# Side-chain changes in a nanobody designed against a methyltransferase-like protein

## The target and its site

The target is a methylated-DNA-protein-cysteine methyltransferase-like protein from Gammaproteobacteria, and the sequence used here may be one domain of it.

Target sequence: MDGGGARTPVTAKKFTDAARRREMLYAALAQVPAGKVVTYGQLAELAGLGRAARWVGTQLSNLPDDSRLPWHRVINQAGRLSVPEGSESWLEQCQRLRCEGVQVSNGRVSLPRYRWQP

The binder is a nanobody (VHH) of 121 residues.

Starting design: QVQLVESGGGLVQAGGSLRLSCAASGFTSKNVILHWYRQAPGKEREWVAAILLDDGLAHYADSVKGRFTISRDNAKNTVYLQMNSLKPEDTAVYYCNVKEYLSGTEFYEYWGQGTQVTVSS

In silico complex, binder last:
């Protein structure tokens, strides 16, 4: 048991670790250039978070509506937008990508063509 | 300059129909989404439908699917929201909203003044 697991210090460390992980994620996301995409797993690795694709997806889904982070540049491993098709978020993601010169067809983006390879 | 003018609201009995219009002009970009939102008294504004102005594809919230249809008349620069099978729960101020995207992270947002729709039981 990490010392003080039933005590305040361990709880505070867990909140701090989660906040630090979000900061690492956001910093990595901010680096993805216009006209490129990354997968959730790739973003997790770029952020130094290891294999954390699902956690990344959860954090991005919780972004505020007015966020300026380029969440639209993140897609799944199959090359598809993960937000529900036809939803407000799906439309927004499609248009933001198209505005950056990324071809989006039926919610699909060519990873060979558009995946960012830093 | 972008201009948005809504019309077509009114009072209608449940089961009836109304057609809302949004005359929308002045865009310099092809990356434009026109939305309809609605806000009932004491509730948060809710998304209703949208149409992409470049390809005309339409999308709907689950609460209105099958009853509402969004369409565009390119010759008139007007987007319509045809509302059929209206329910008292559809009573709200309906807002036309446009997002004109400059980049993937920058857009101009424009709101109409709103038009009241009242559905009596």
């Amino acid at each position: 048991m990490d010392g003080g697991g039933a005590r305040t210090p361990v709880t505070a460390k867990k909140f701090t670790d989660a906040a630090r992980r979000r900061e690492m994620l956001y910093a990595a996301l901010a680096q993805v250039p216009a006209g490129k995409v990354v997968t959730y797993g790739q973003l997790a690795e770029l952020a130094g978070l290891g294999r954390a694709a699902r956690w990344v997806g959860t954090q991005l889904s919780n972004l505020p509506d007015d966020s300026r982070l380029p969440w639209h540049r993140v897609i799944n491993q199959a090359g598809r937008l993960s937000v529900p098709e036809g939803s407000e978020s799906w439309l927004e993601q499609c248009q933001r990508l198209r505005c950056e010169g990324v071809q989006v067809s039926n919610g699909r983006v060519s990873l060979p063509r558009y995946r960012w390879q830093p | 300059q972008v201009q948005l003018v809504e019309s077509g609201g009114g009072l209608v009995q449940a089961g009836g129909s109304l057609r809302l219009s949004c005359a929308a002009s002045g865009f310099t970009s092809k990356n434009v989404i026109l939305h309809w939102y609605r806000q009932a008294p004491g509730k948060e504004r809710e998304w209703v439908a949208a149409i992409l102005l470049d390809d005309g594809l339409a999308h709907y919230a689950d609460s209105v699917k099958g009853r509402f249809t969004i369409s565009r008349d390119n010759a008139k620069n007007t987007v319509y929201l045809q509302m059929n099978s209206l329910k008292p729960e559809d009573t709200a101020v309906y807002y036309c909203n446009v997002k004109e995207y400059l980049s993937g992270t920058e857009f101009y947002e424009y709101w109409g003044q709103g038009t009241q729709v009242t559905v009596s039981s």

Residues are numbered sequentially along each chain, without an antibody numbering scheme. All structures and changes in binding described here are computed, and none has been measured.

The site centres on a helical stretch of the target from E88 to E100, flanked by loop residues that include D66, R68, H72, G86 and S87. In the starting model, the binder's framework residues Y37 and W47 meet target E88. From CDR1, N31 rests on target C99 and I33 on L91. From CDR2, L52 lies against target Q95, D55 forms a salt bridge with R98, and H59 covers G86, W90 and L91. CDR3 reaches target E92, Q95, R96 and P70.

Each mutant is compared with its parent, the best design up to that point. All changes are made in the binder.

## K99S and S103N

Both positions lie in CDR3. In the parent, K99 grazes target E88 and E92, and S103 makes only marginal contact with target C99. The double mutant ranks far worse, and the starting design remains the parent.

The mutant cannot be placed on the target with confidence. A lysine near two glutamates may supply useful charge complementarity even without close contact, but its loss cannot be separated from the effect of S103N.

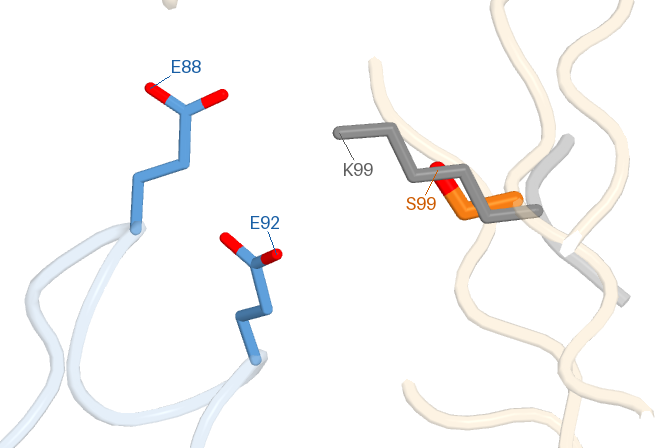
Binder change K99S beside target E88 and E92, with the old side chain in gray, the new one in orange and target residues in blue. Dashes in these pictures mark polar contacts in a single prediction; the text goes by what most predictions agree on, which may be fewer bonds.

## G104K

G104, in CDR3, forms a hydrogen bond to target R96 through its backbone. Replacing it with lysine is predicted to impair binding severely, and the change is dropped.

No reliable pose emerges. Glycine lets a backbone approach a surface closely and adopt angles that other residues disfavor. Lysine probably interferes with one or both, and it also brings a positive charge toward an arginine.

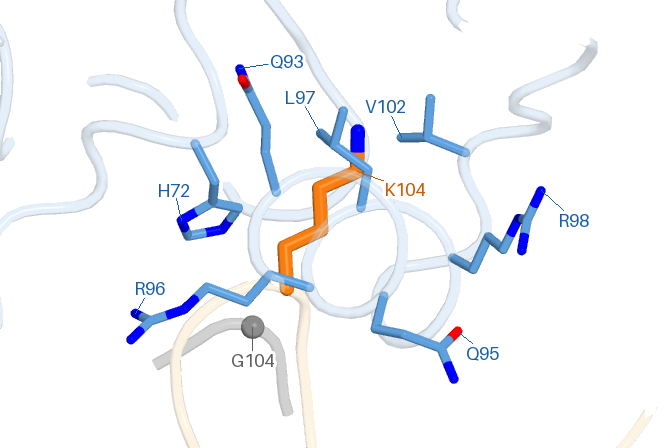
G104K laid onto the parent's pose, among target residues including H72, Q95, R96 and R98.

## Y101D

The CDR3 residue Y101 hydrogen-bonds to target E92 and lies against Q95 and R96. With aspartate here the design ranks far worse, so tyrosine stays.

The model no longer settles on a binding mode. Aspartate is too short to cover the surface beneath the ring and would put a negative charge near target E92, either of which could account for the loss.

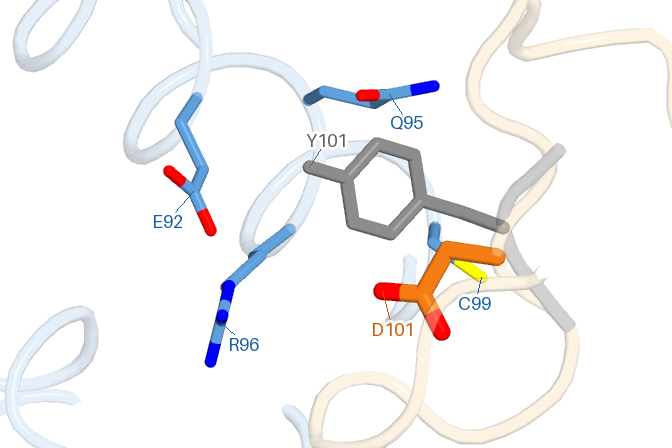
Y101D with target E92, Q95, R96 and C99.

## D54K and K99Q

D54, in CDR2, has no persistent contact with the target, while K99 in CDR3 lightly touches target E88 and E92. Together the changes are predicted to impair binding greatly, and neither is kept.

The pose is again uncertain. Both mutants that remove the charge of K99 fare badly, which suggests that it matters, although each carries a second change that could be responsible.

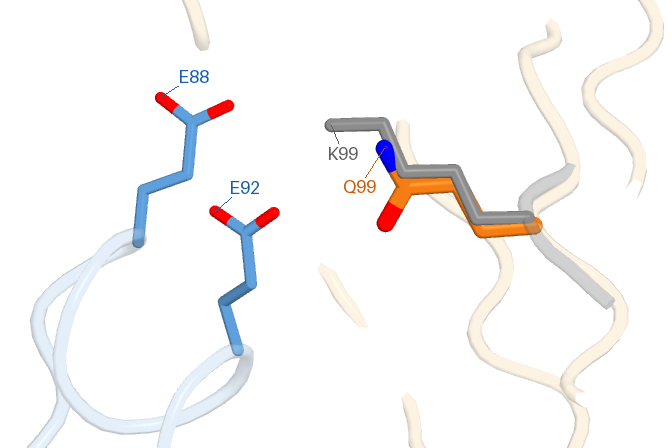
K99Q laid onto the parent's pose, near target E88 and E92.

## G104A

This change adds only a methyl group to the CDR3 glycine whose backbone bonds to target R96. The mutant ranks worse, though less drastically than G104K, and glycine is retained.

Even alanine leaves no dependable pose. Since it is uncharged, repulsion cannot be the whole explanation at this position, and a need for close approach or for glycine's backbone freedom fits both substitutions better.

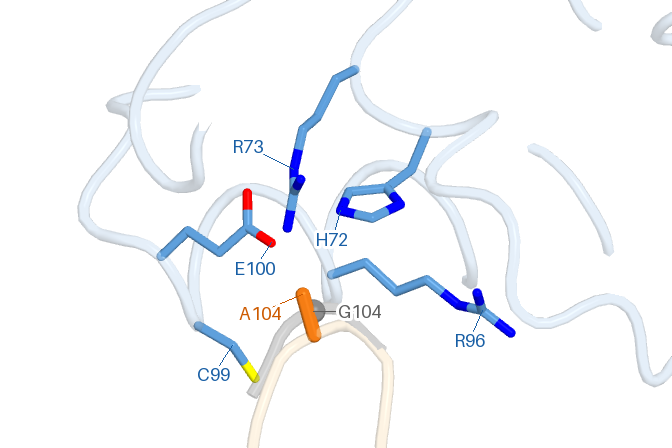
G104A with target H72, R73, R96, C99 and E100.

## E106D

E106, in CDR3, only brushes target R68. Shortening it to aspartate is predicted to improve binding, and this mutant becomes the parent.

D106 forms a salt bridge with target R68. The charge is unchanged, so the gain plausibly comes from geometry: the shorter, less flexible side chain may hold its carboxylate where the arginine can meet it.

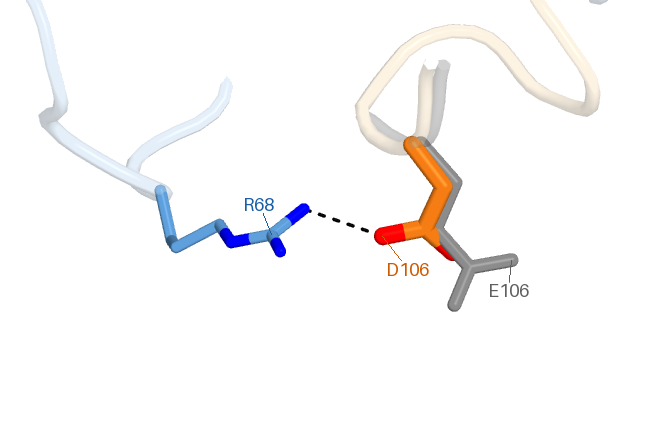
E106D beside target R68.

## V32T, L52M and T105V

These changes span the three CDRs. In the parent, the backbone of V32 hydrogen-bonds to target Q95, L52 lies on L91 and Q95, and the backbone of T105 bonds to R68. The triple mutant ranks better, and all three changes are carried forward.

T32 is left just touching target Q95, M52 keeps the partners of leucine, and V105 rests on P70. Elsewhere, binder W47 gains contact with target L91 while losing G86, binder D54 gains a hydrogen bond to Q95, and binder I33 and H35 lose their contacts with E92. Valine may suit the nonpolar proline ring, and flexible methionine may fit the helix more easily, but no single change can be credited.

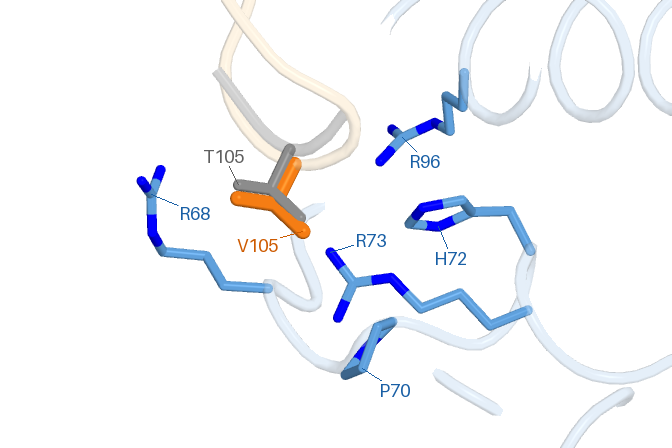
T105V with target R68, P70, H72, R73 and R96.

## G104Q and D106E

In the current parent, the backbone of G104 bonds to both H72 and R96 of the target, and D106 pairs with R68. Changing these CDR3 residues is predicted to impair binding sharply, so the parent stands.

There is no trustworthy pose to inspect. Glutamate at 106 was compatible with a defined pose in the starting design, whereas the earlier replacements of G104 were not, making glutamine the likelier cause.

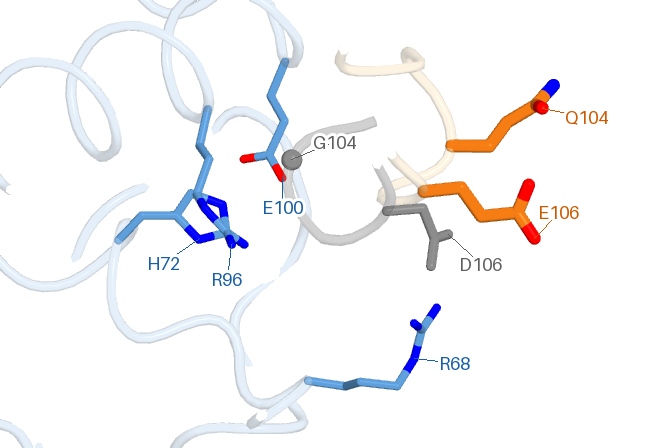
G104Q and D106E laid onto the parent's pose, with target R68, H72, R96 and E100.

## T32H, H59F and V105R

T32 in CDR1 skims target Q95, H59 in CDR2 lies on W90 and L91, and V105 in CDR3 sits against P70. The combination ranks far worse and is discarded.

Its placement on the target is unresolved. All three side chains grow, and an arginine at 105 would lie near target R68 and R96. Crowding and charge repulsion are both plausible, but the responsible change is unknown.

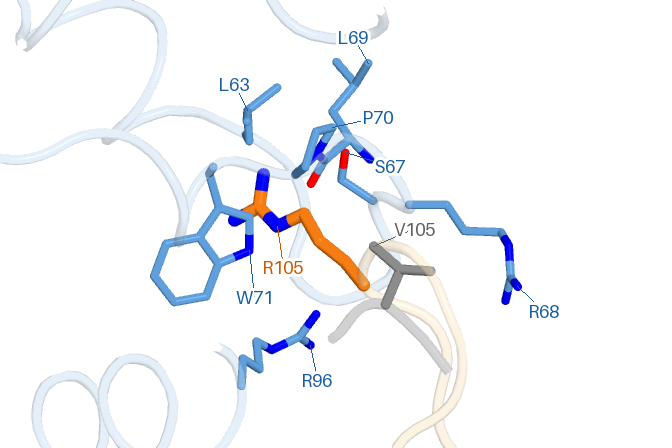
V105R laid onto the parent's pose, among target residues including R68, P70, W71 and R96.

## M52L, G104P and F107W

M52 in CDR2 contacts target L91 and Q95. In CDR3, G104 makes its backbone bonds to target H72 and R96, and F107 has slight contact with R96. The predicted result is a large impairment of binding, and none of the changes is adopted.

No convincing complex is obtained. Proline restricts the backbone and lacks an amide hydrogen, so it is the natural suspect at a position that seems to need glycine. The other changes may also contribute.

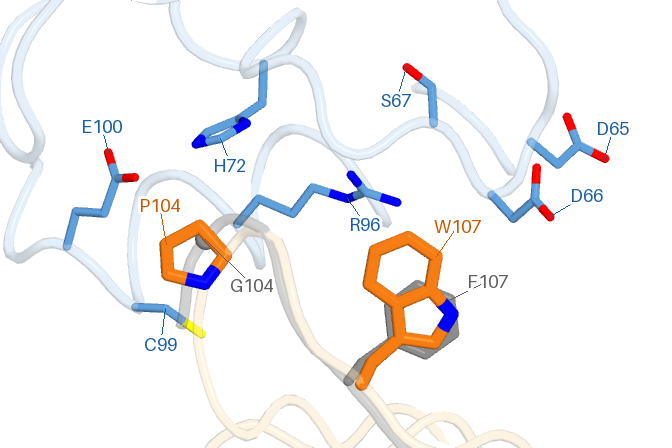
G104P and F107W with target residues including D66, H72, R96 and E100.

## D106Y

This change replaces the CDR3 aspartate that forms a salt bridge with target R68. The mutant ranks about the same as the parent, which keeps D106.

Y106 only grazes the arginine. Meanwhile, binder K99 gains a salt bridge with target E88, and binder D54 loses its bond to Q95. The pairing with R68 therefore appears dispensable, perhaps because other contacts compensate, and the earlier gain from E106D may not rest on that bridge alone.

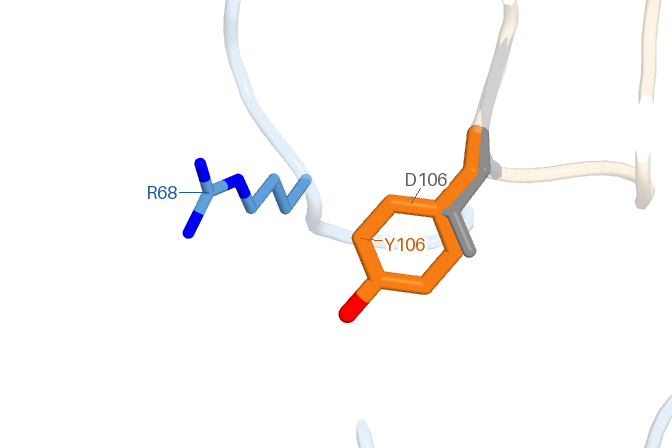
D106Y beside target R68.

## Y101F

In this parent, Y101 of CDR3 lies against target Q95 and R96. Removing its hydroxyl leaves predicted binding essentially unchanged, and tyrosine is kept.

F101 covers the same residues and also touches target E92. Taken with Y101D, this suggests that the aromatic ring does most of the work and that the hydroxyl is optional.

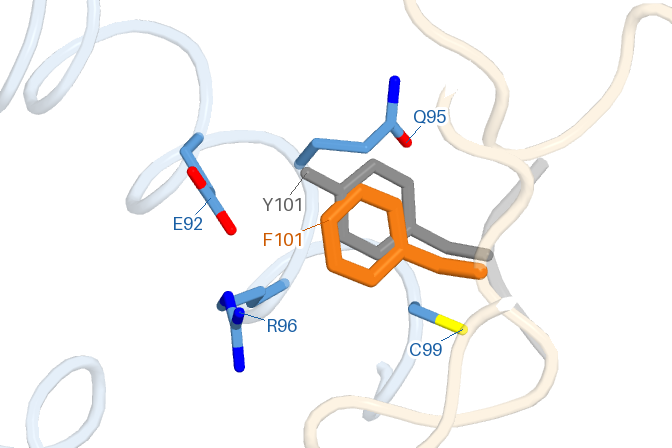
Y101F with target E92, Q95, R96 and C99.

## D54G

D54 in CDR2 now hydrogen-bonds to target Q95. The glycine mutant ranks better and takes over as the parent.

G54 has no lasting target contact. Binder Y101 gains contact with target C99, while binder V105 leaves P70. These shifts do not clearly explain the gain. Glycine may relax the CDR2 turn, or it may spare the cost of stripping water from a carboxylate that made only a modest bond.

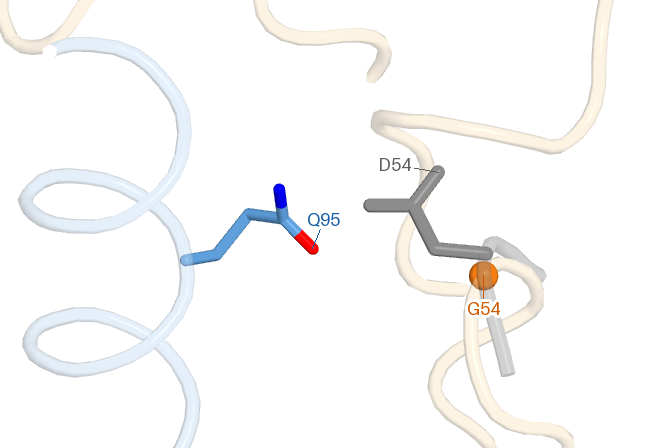
D54G near target Q95.

## M52F

M52, in CDR2, rests on target L91 and Q95. Phenylalanine at this position is predicted to impair binding markedly, and methionine stays.

F52 touches the same residues, so the contacts alone do not explain the result. Leucine and methionine are both accommodated here, which suggests that a broad, rigid ring fits poorly against the helix.

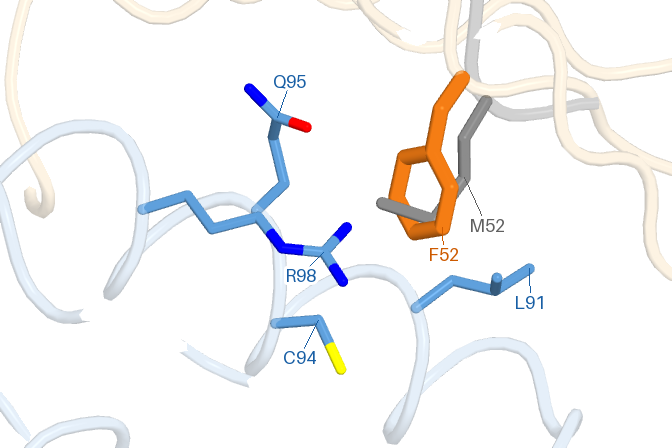
M52F with target L91, C94, Q95 and R98.

## K30N and E109R

K30 in CDR1 has only a glancing contact with target Q95, and E109 in CDR3 has no regular partner on the target. The pair is predicted to improve binding, and both changes pass into the new parent.

N30 remains marginal, and R109 still has no stable contact. The differences appear elsewhere: binder Y101 now lies against target E92 and hydrogen-bonds to it, and binder F107 settles on D66. An indirect effect on loop shape or overall charge is possible, though it cannot be assigned to either change.

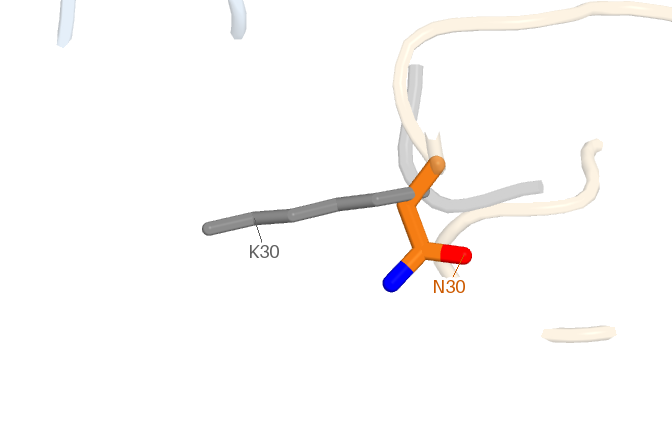
K30N, with no target residue close enough to be drawn.

## F107D

F107, in CDR3, now lies against target D66. With aspartate in its place the mutant ranks far worse, and the parent is unchanged.

D107 makes no sustained contact. The salt bridge between binder D55 and target R98 is also lost, although binder V105 returns to P70. A carboxylate near target D66, and next to the binder's own D106, may be repelled enough to shift the interface.

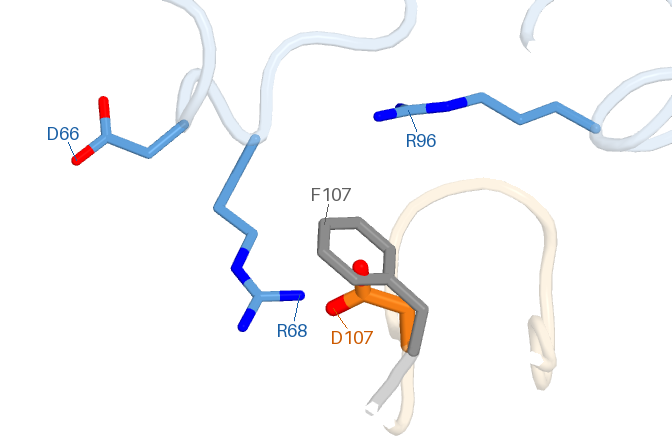
F107D with target D66, R68 and R96.

## T28L and F107A

T28 in CDR1 has no consistent target contact, while F107 in CDR3 rests on target D66. This mutant ranks about level with the parent and is not carried forward.

Neither L28 nor A107 engages the target steadily. Unless T28L hides a loss, the ring at 107 contributes little, and the penalty for F107D more probably comes from the added charge than from the missing ring.

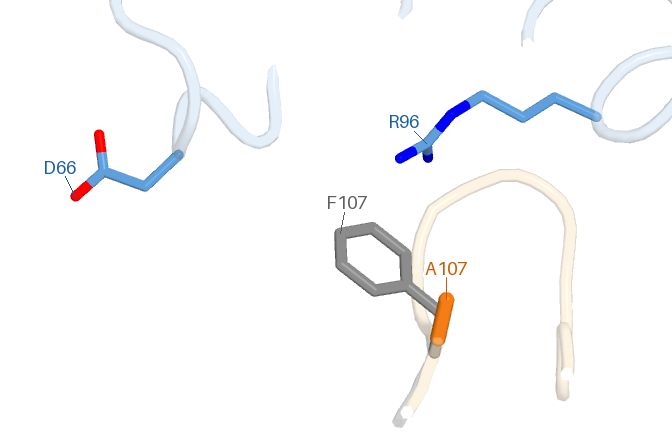
F107A with target D66 and R96.

## The resulting design

The best design overall is the one produced by K30N and E109R, which also carries V32T, L52M, D54G, T105V and E106D. It ranks far better than the starting design, and its interface is predicted with confidence.

Final design: QVQLVESGGGLVQAGGSLRLSCAASGFTSNNTILHWYRQAPGKEREWVAAIMLGDGLAHYADSVKGRFTISRDNAKNTVYLQMNSLKPEDTAVYYCNVKEYLSGVDFYRYWGQGTQVTVSS

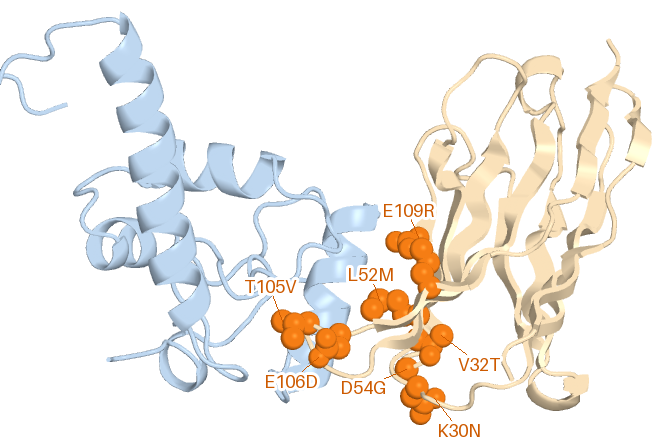
The whole final complex, with the target in pale blue, the binder in pale orange and the side chains that differ from the start as orange spheres.

## What this target asks of a binder

The predictions favor a binder that covers the exposed face of the target's helix and meets the charges around it. Binder I33, W47, M52 and H59 surround target L91, while Y37 hydrogen-bonds to E88 and N31 rests on C99. Of these positions, only 52 is changed in isolation, and it appears to prefer a flexible, nonaromatic hydrophobic side chain.

In CDR3, the clearest preferences are glycine at 104, whose backbone bonds to target R96, and an aromatic ring at 101, spanning target E92, Q95, R96 and C99. The final model also pairs binder K99 with target E92, D55 with R98, and D106 with R68. Lysine at 99 seems worth keeping, although it is never replaced alone. At 106, aspartate ranks above glutamate, but tyrosine does about as well as aspartate. At 54, glycine is favored over aspartate despite the loss of a hydrogen bond.

The predictions argue against replacing G104, against phenylalanine at 52, and against aspartate at 101 or 107, where it would lie near acidic residues of the target.